A lysine, the second of a pair set between two glycines, is the most distinctive residue of this site on KhpA, an RNA-binding protein from the Terrabacteria group. Its short, positively charged loop links two helices, and a strand bearing acidic side chains runs nearby.

The target sequence, possibly a single domain of the protein, was: MAEVNYENLVIELIKPLVTHPGDVKATSSTEDDKVLVKVKVNQDDLGRVIGKKGRVASAIRTLAHAVAIRQKQNVDIEFSADEESSN

The starting binder was a 125-residue nanobody: QVQLVESGGGVVQTGDSLMLSCTVSGHTLSDYGVGWFRQTPRKQREFVAAIIWDTGIKIYGNSVKGRFTVSRDNAKNMVYLRMNSLKPEDTAVYFCAVWNLDNLLGLLSSSYKYWGQGTQVTVSS

This is the structural model for those sequences.
Amino acid sequence: MAEVNYENLVIELIKPLVTHPGDVKATSSTEDDKVLVKVKVNQDDLGRVIGKKGRVASAIRTLAHAVAIRQKQNVDIEFSADEESSN
Amino acid sequence: QVQLVESGGGVVQTGDSLMLSCTVSGHTLSDYGVGWFRQTPRKQREFVAAIIWDTGIKIYGNSVKGRFTVSRDNAKNMVYLRMNSLKPEDTAVYFCAVWNLDNLLGLLSSSYKYWGQGTQVTVSS
Repeated sequence: MAEVNYENLVIELIKPLVTHPGDVKATSSTEDDKVLVKVKVNQDDLGRVIGKKGRVASAIRTLAHAVAIRQKQNVDIEFSADEESSN
Repeated sequence: QVQLVESGGGVVQTGDSLMLSCTVSGHTLSDYGVGWFRQTPRKQREFVAAIIWDTGIKIYGNSVKGRFTVSRDNAKNMVYLRMNSLKPEDTAVYFCAVWNLDNLLGLLSSSYKYWGQGTQVTVSS
């Protein structure tokens, strides 16, 4: 059974959407079957990652959740933006 | 029309925790986010944290990462900001604000249509 790297999944979904792909970072933690993925993007890219009506962020979460269901896990995603690195 | 009322501010000591509340009046927050900003007399309003109403997805500014938590209560139309490990530099007037998610050009204060009156948080050293 292939292991799922939720950090890499989320990073690879986001990198094509942003203008600062080198600033896209993710960490995850797992307790029991609950996975929390913390995503950091450049502040200039946060709007692209959220999208109109929040639809991009919702889509990213939905895809991660669909993968997590196959692994019998729950996943949630948080976003942060580094205001000090905006250009 | 949307109205916002902040509460929970006060004077605390360095290292303390405090929870701010924002009561949002209106029939629907669909397509909206609720954000927290803070302002001191010498600086522009700084983004603190936000939550997308429909999904609960949370967004944080870098200066408060790991110390503050935003959350919501759908039944009460309330948004909360839990502030832990408070520092003197967290001293500010804290505002909650609503933005239409169609206007997500960063987290600039100009993207927010409705604002509360603010609540003062003062952190003593």

Residues are numbered sequentially along each chain, not by an antibody scheme, and every replacement was made in the binder. Nothing was measured: all structures and outcomes here were computed. The starting nanobody had no reliable modelled position on the target.

Trial 1 made the replacements K58E and I59V in CDR2 and D102Y in CDR3, none of which had a defined contact to lose. The variant underperformed in silico, and the starting design was kept. It too lacked a dependable pose, so no contact explained the difference.

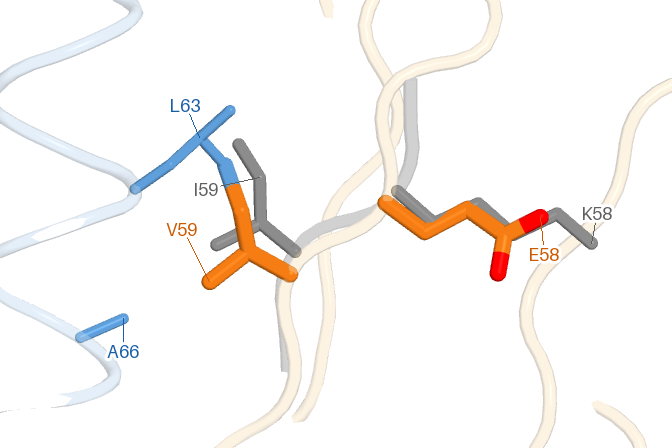
I59V and K58E near target L63 and A66, with the old binder laid onto the new pose; old side chains are gray, new ones orange and target residues blue. Dashes in these pictures mark polar contacts in a single prediction; only those that persist from model to model count as bonds in the text.

Trial 2 combined L104I, S111A and K113E, all at CDR3 positions with no established partners. Predicted binding was essentially unchanged, and the replacements were not carried forward. I104 rested against target G47, while A111 and E113 found no lasting contact.

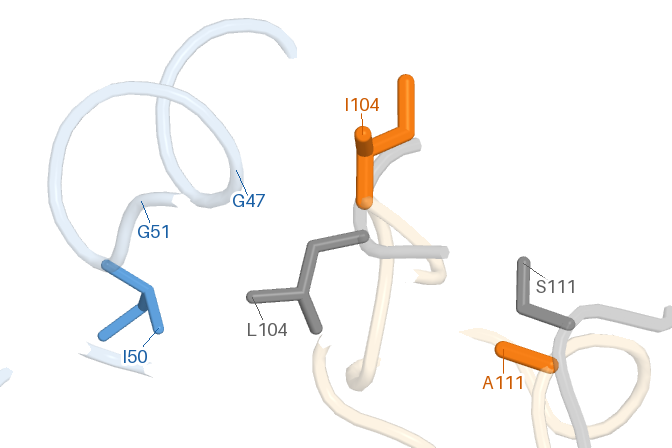
L104I and S111A, with target G47, I50 and G51.

Trial 3 paired K58E with L101A in CDR3, again in the unplaced starting design. The pair was predicted to boost binding and became the best design so far. The nanobody now had a defined pose. A101 lay against target K53 and formed a backbone-to-backbone hydrogen bond with it, and E58 made the same kind of bond with the target strand at F79, despite sitting near the like charge of target E78. The smaller alanine may have let CDR3 approach the lysine loop, although neither replacement was tested alone.

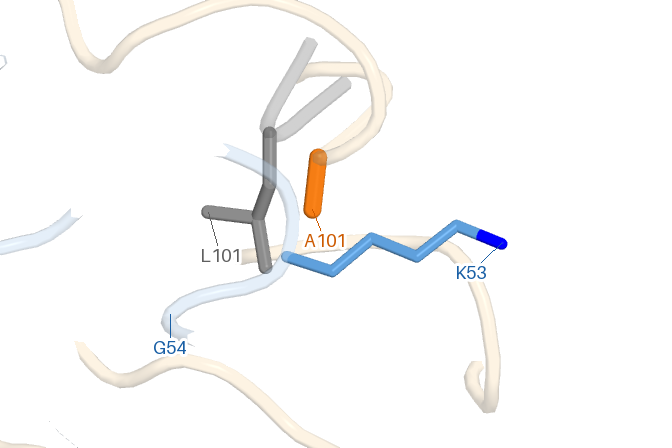
L101A beside target K53 and G54.

Trial 4 introduced I52W and I57T in CDR2, together with D102E. I52 had leaned on target K53, I57 had touched target A57 and F79, and D102 had formed a salt bridge with K53. The predicted effect was strongly negative, and the variant was dropped. No reliable pose remained. A bulky ring, the loss of hydrophobic surface at 57 or a longer acid could each have disturbed the fit.

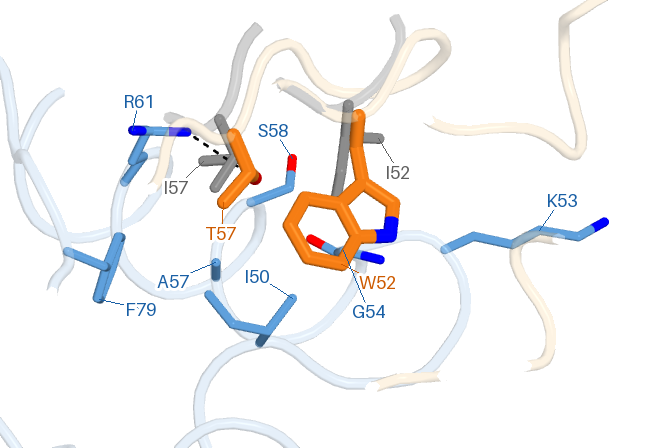
I57T and I52W among target residues including K53, A57 and F79.

Trial 5 tried G56R and D102Y. The CDR2 glycine had only grazed target R61, whereas the aspartate was paired with target K53. Predicted binding was sharply reduced, so the trial 3 design stayed. The model could no longer place the binder, plausibly because both replacements made it more positive opposite a basic surface, or because both added bulk.

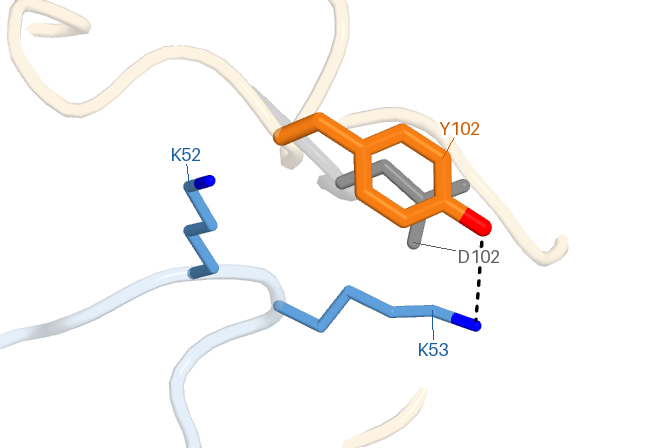
D102Y next to target K52 and K53.

Trial 6 brought together D31Y in CDR1, T55W in CDR2 and D102Y. Both aspartates had formed salt bridges with target K53, while T55 had sat against target S58 and hydrogen-bonded through its backbone to target R61. The set was predicted to be highly damaging and was discarded. The pose dissolved. Removing the lysine's acidic partners and adding large rings were both possible causes.

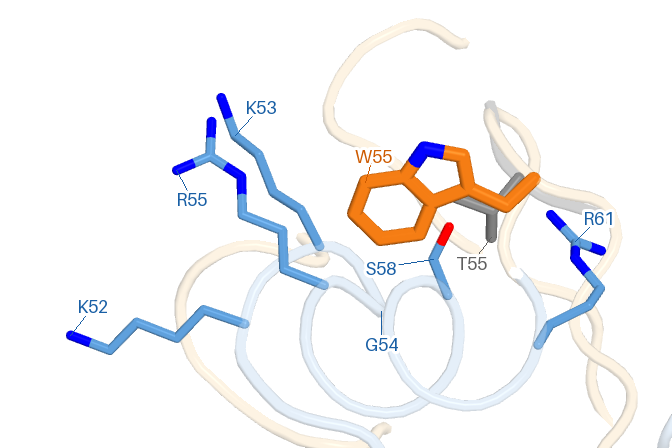
T55W near target K53, S58 and R61, with the variant laid onto the earlier design's pose.

Trial 7 combined T55H with A101P, changing the threonine beside target S58 and R61 and the alanine bonded to the backbone of target K53. This variant underperformed badly in silico and was not kept. It had no settled pose. Proline lacks the amide hydrogen that a backbone bond may require, and histidine may have been too large at 55.

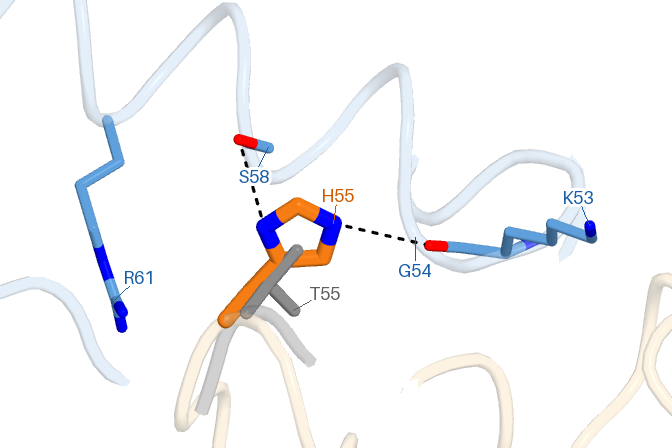
T55H with target K53, G54, S58 and R61.

Trial 8 tested T55D alone, at the same contact with target S58 and R61. It was predicted to diminish binding greatly, leaving the trial 3 design in place. The pose was lost even though an acid might seem to suit a nearby arginine. The bond to R61 had come from the backbone, and the side chain probably occupied a snug space unsuited to a carboxylate.

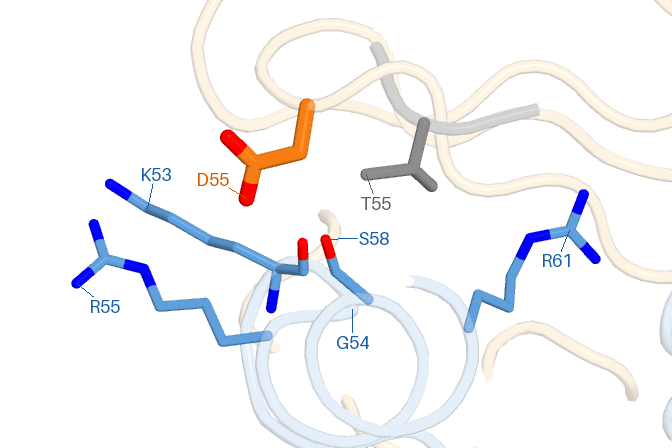
T55D amid target K53, G54, R55, S58 and R61.

Trial 9 made the single replacement L104I, where the leucine had rested on target G51 and K52. The predicted effect was positive, and this became the best design so far. I104 lay on G47 and I50 of the adjoining target helix, and binder T55 gained a hydrogen bond to the backbone of target K53. In exchange, binder I59 lost touch with target L46 and I50, and binder L105 with L46. Isoleucine branches closer to the backbone, which may have suited the flat helix surface at a glycine.

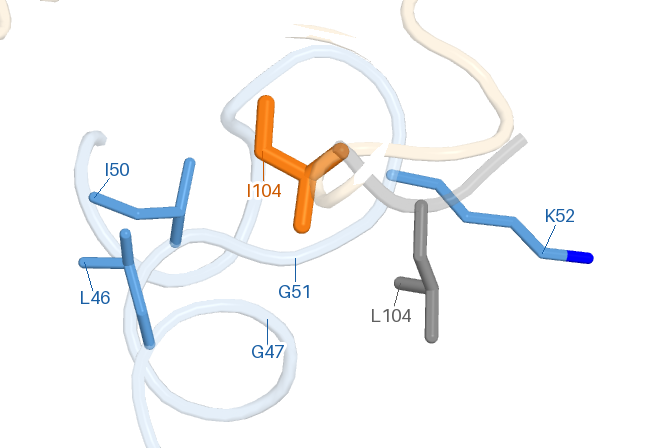
L104I with target G47, I50, G51 and K52.

Trial 10 introduced G56E, E58Y and D102N. G56 had skimmed target R61, E58 had bonded to the backbone of target F79 near the acidic E78, and D102 now only brushed target K52 and K53. Predicted binding was greatly reduced, and the variant was set aside. No trustworthy pose emerged. Since arginine and glutamate at 56 had both appeared in poorly rated variants, that turn may need glycine's flexibility, though neither was tested alone.

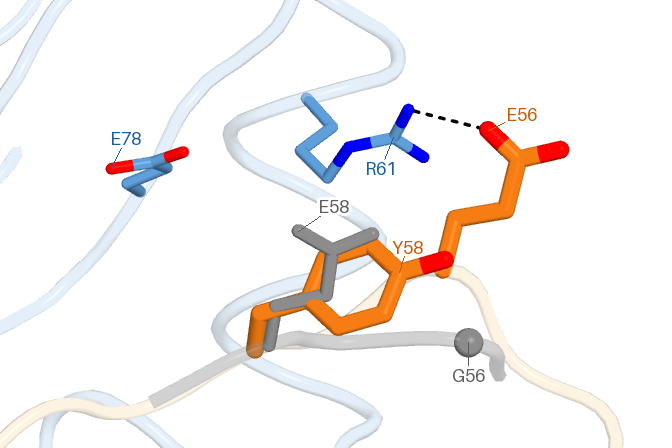
E58Y and G56E near target R61 and E78.

Trial 11 tested T55S. The threonine had touched target S58 and hydrogen-bonded to the K53 backbone and to R61. The replacement was predicted to diminish binding, so threonine stayed. S55 kept its backbone bond to R61 and lay against target G54, and binder I57 reached S58, but the bond to K53 disappeared. Threonine's methyl group may have helped orient the hydroxyl in this pose.

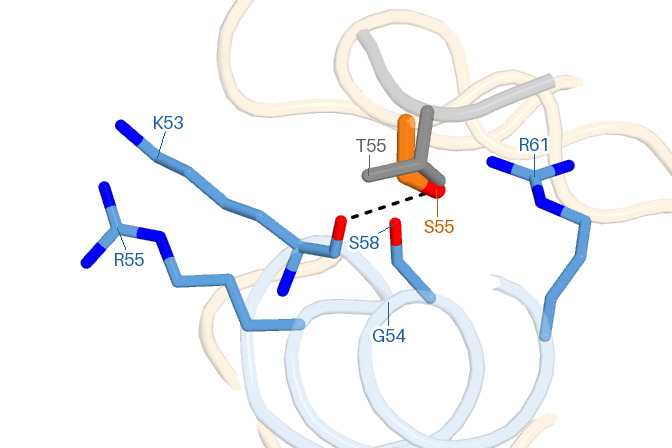
T55S alongside target K53, G54, S58 and R61.

Trial 12 combined D31A, I52T and I59K. D31 and I52 had both pressed on target K53, the aspartate also through a salt bridge, while I59 had lightly touched target F79, S80 and A81. The combination was predicted to be severely damaging and was rejected. The binder lost its defined position, perhaps because K53 was stripped of partners, or because a charge replaced a hydrophobic side chain at 59.

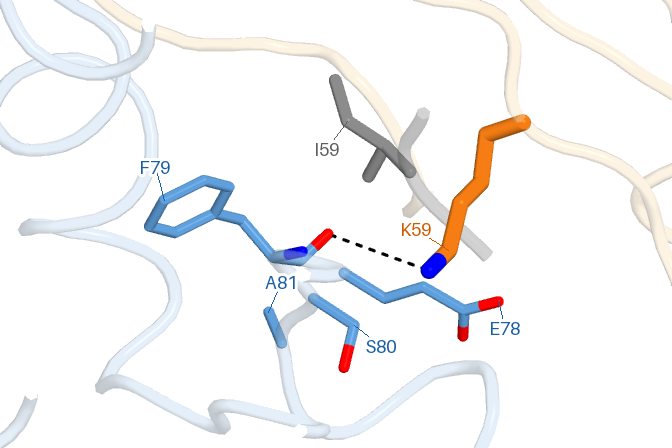
I59K by target E78, F79, S80 and A81.

Trial 13 made only I52L, at the isoleucine touching target K53. It underperformed by a wide margin in silico, and the trial 9 design stood. No reliable pose survived. The contacts did not explain so large an effect from a change in branching, which may mean that this pose was fragile.

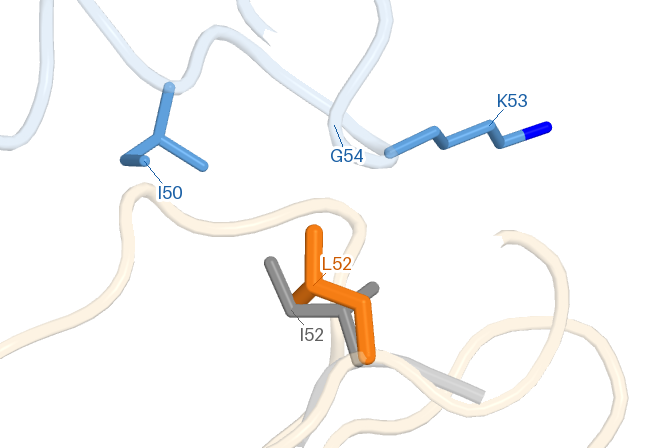
I52L with target I50, K53 and G54.

Trial 14 placed G106F in CDR3, where the glycine had made no consistent contact. Predicted binding was greatly improved, making this the best design so far. The ring covered target L46, G47 and I50. Binder I59 regained L46 and I50, and binder L107 reached target Q43. Meanwhile T55 gave up its contacts with target K53 and S58, and I104 left I50. The phenylalanine probably completed a hydrophobic cluster, with the absence of a side chain at G47 letting it lie close to the helix.

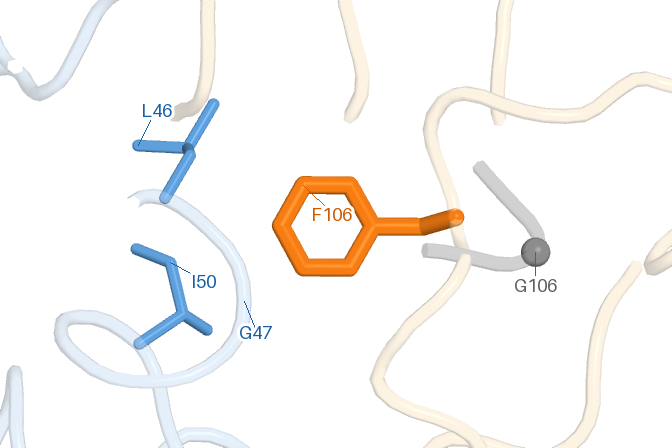
G106F with target L46, G47 and I50.

Trial 15 combined I52L, T55S and S111A. I52 had rested on target K53, T55 had retained only its backbone bond to target R61, and S111 had no steady partner. The trio outperformed the trial 14 design in silico and was carried forward. L52 lightly touched target I50, K53 and G54, S55 kept the R61 bond, A111 stayed clear, and binder I57 gained target S58. I52L and T55S had each been unfavorable alone. With F106 anchoring the pose and the threonine hydroxyl no longer engaged, they may have become affordable, but the source of the gain was unclear.

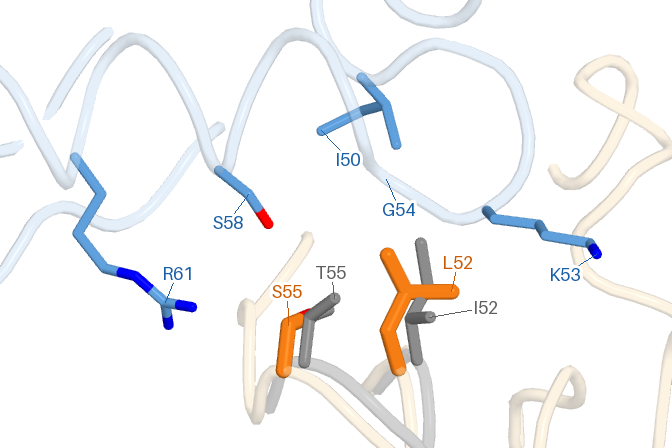
I52L and T55S with target I50, K53, G54, S58 and R61.

Trial 16 introduced E58R, along with L105D and S109A in CDR3. E58 had bonded to the backbone of target F79 while facing the like charges of target D76 and E78; the other two had no persistent contacts. The set was predicted to be advantageous and became the best design so far. R58 kept the backbone bond, lay along E78 and formed salt bridges with both acids, while D105 and A109 stayed off the target. Turning repulsion into attraction was the likeliest reason, although it was not isolated. The starting design had lysine here and no reliable pose, so positive charge alone was apparently insufficient.

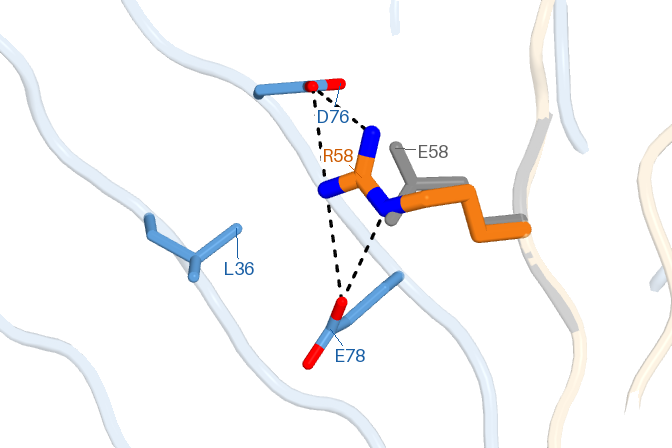
E58R with target L36, D76 and E78.

Trial 17 tested F106Y, adding a hydroxyl to the ring that covered target L46, G47 and I50. The predicted effect was strongly negative, and phenylalanine was retained. Y106 still touched G47 and I50 and hydrogen-bonded to the backbone of target G51, but it left L46. Binder Y60, N62 and D102 also lost their packing against target S80, A81 and K53, respectively. Accommodating the hydroxyl probably shifted the ring and the binder with it, at a cost the new bond could not repay.

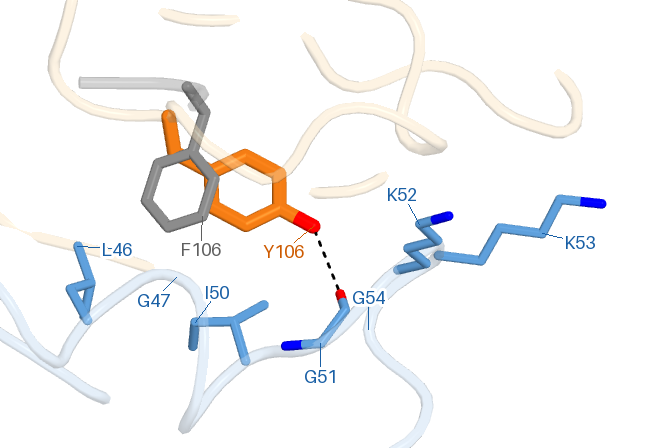
F106Y with target L46, G47, I50 and the loop from G51 to G54.

The overall best was the trial 16 design, which had a confidently modelled interface and far outperformed the start in silico. It carried I52L, T55S, K58R, L101A, L104I, L105D, G106F, S109A and S111A.

Its sequence was: QVQLVESGGGVVQTGDSLMLSCTVSGHTLSDYGVGWFRQTPRKQREFVAAILWDSGIRIYGNSVKGRFTVSRDNAKNMVYLRMNSLKPEDTAVYFCAVWNADNIDFLLASAYKYWGQGTQVTVSS

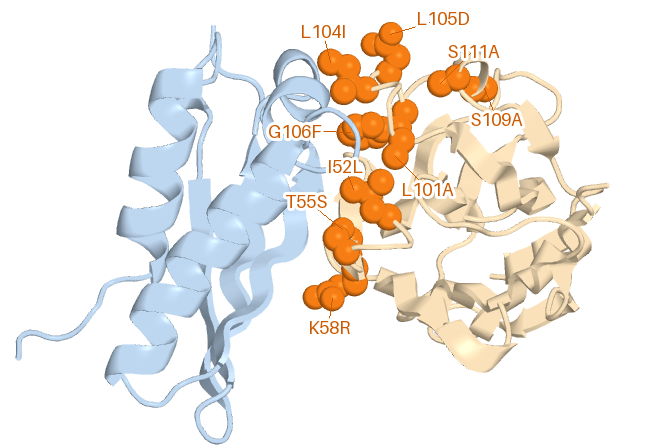
The whole final complex, with the target pale blue, the binder pale orange and side chains that differ from the start as orange spheres.

The predictions favored, above all, nonpolar cover for target L46, G47 and I50: phenylalanine at binder 106, surrounded by the aliphatic I59, I104 and L107. Along the target strand, they favored backbone pairing of binder 58 and 60 with F79 and A81, and an arginine at 58 facing D76 and E78. Binder I57 supplied hydrophobic contact with target A57, R61 and F79, while framework Y60, N62 and K65 extended the interface over target S80, Q43 and E83.

At target K53, the favored arrangement was a small residue at binder 101 with its backbone free to hydrogen-bond, and aspartate beside it at 102, although that aspartate was never replaced alone. Near target R61, the predictions preferred serine or threonine at 55, followed by glycine. The clearest things to avoid were tyrosine at 106 and aspartate at 55; rings at 55, side chains at 56 and proline at 101 were suspect only from combined trials. Conservative replacements at 52 and 55 depended on their context, and were worth retesting once the hydrophobic patch was covered.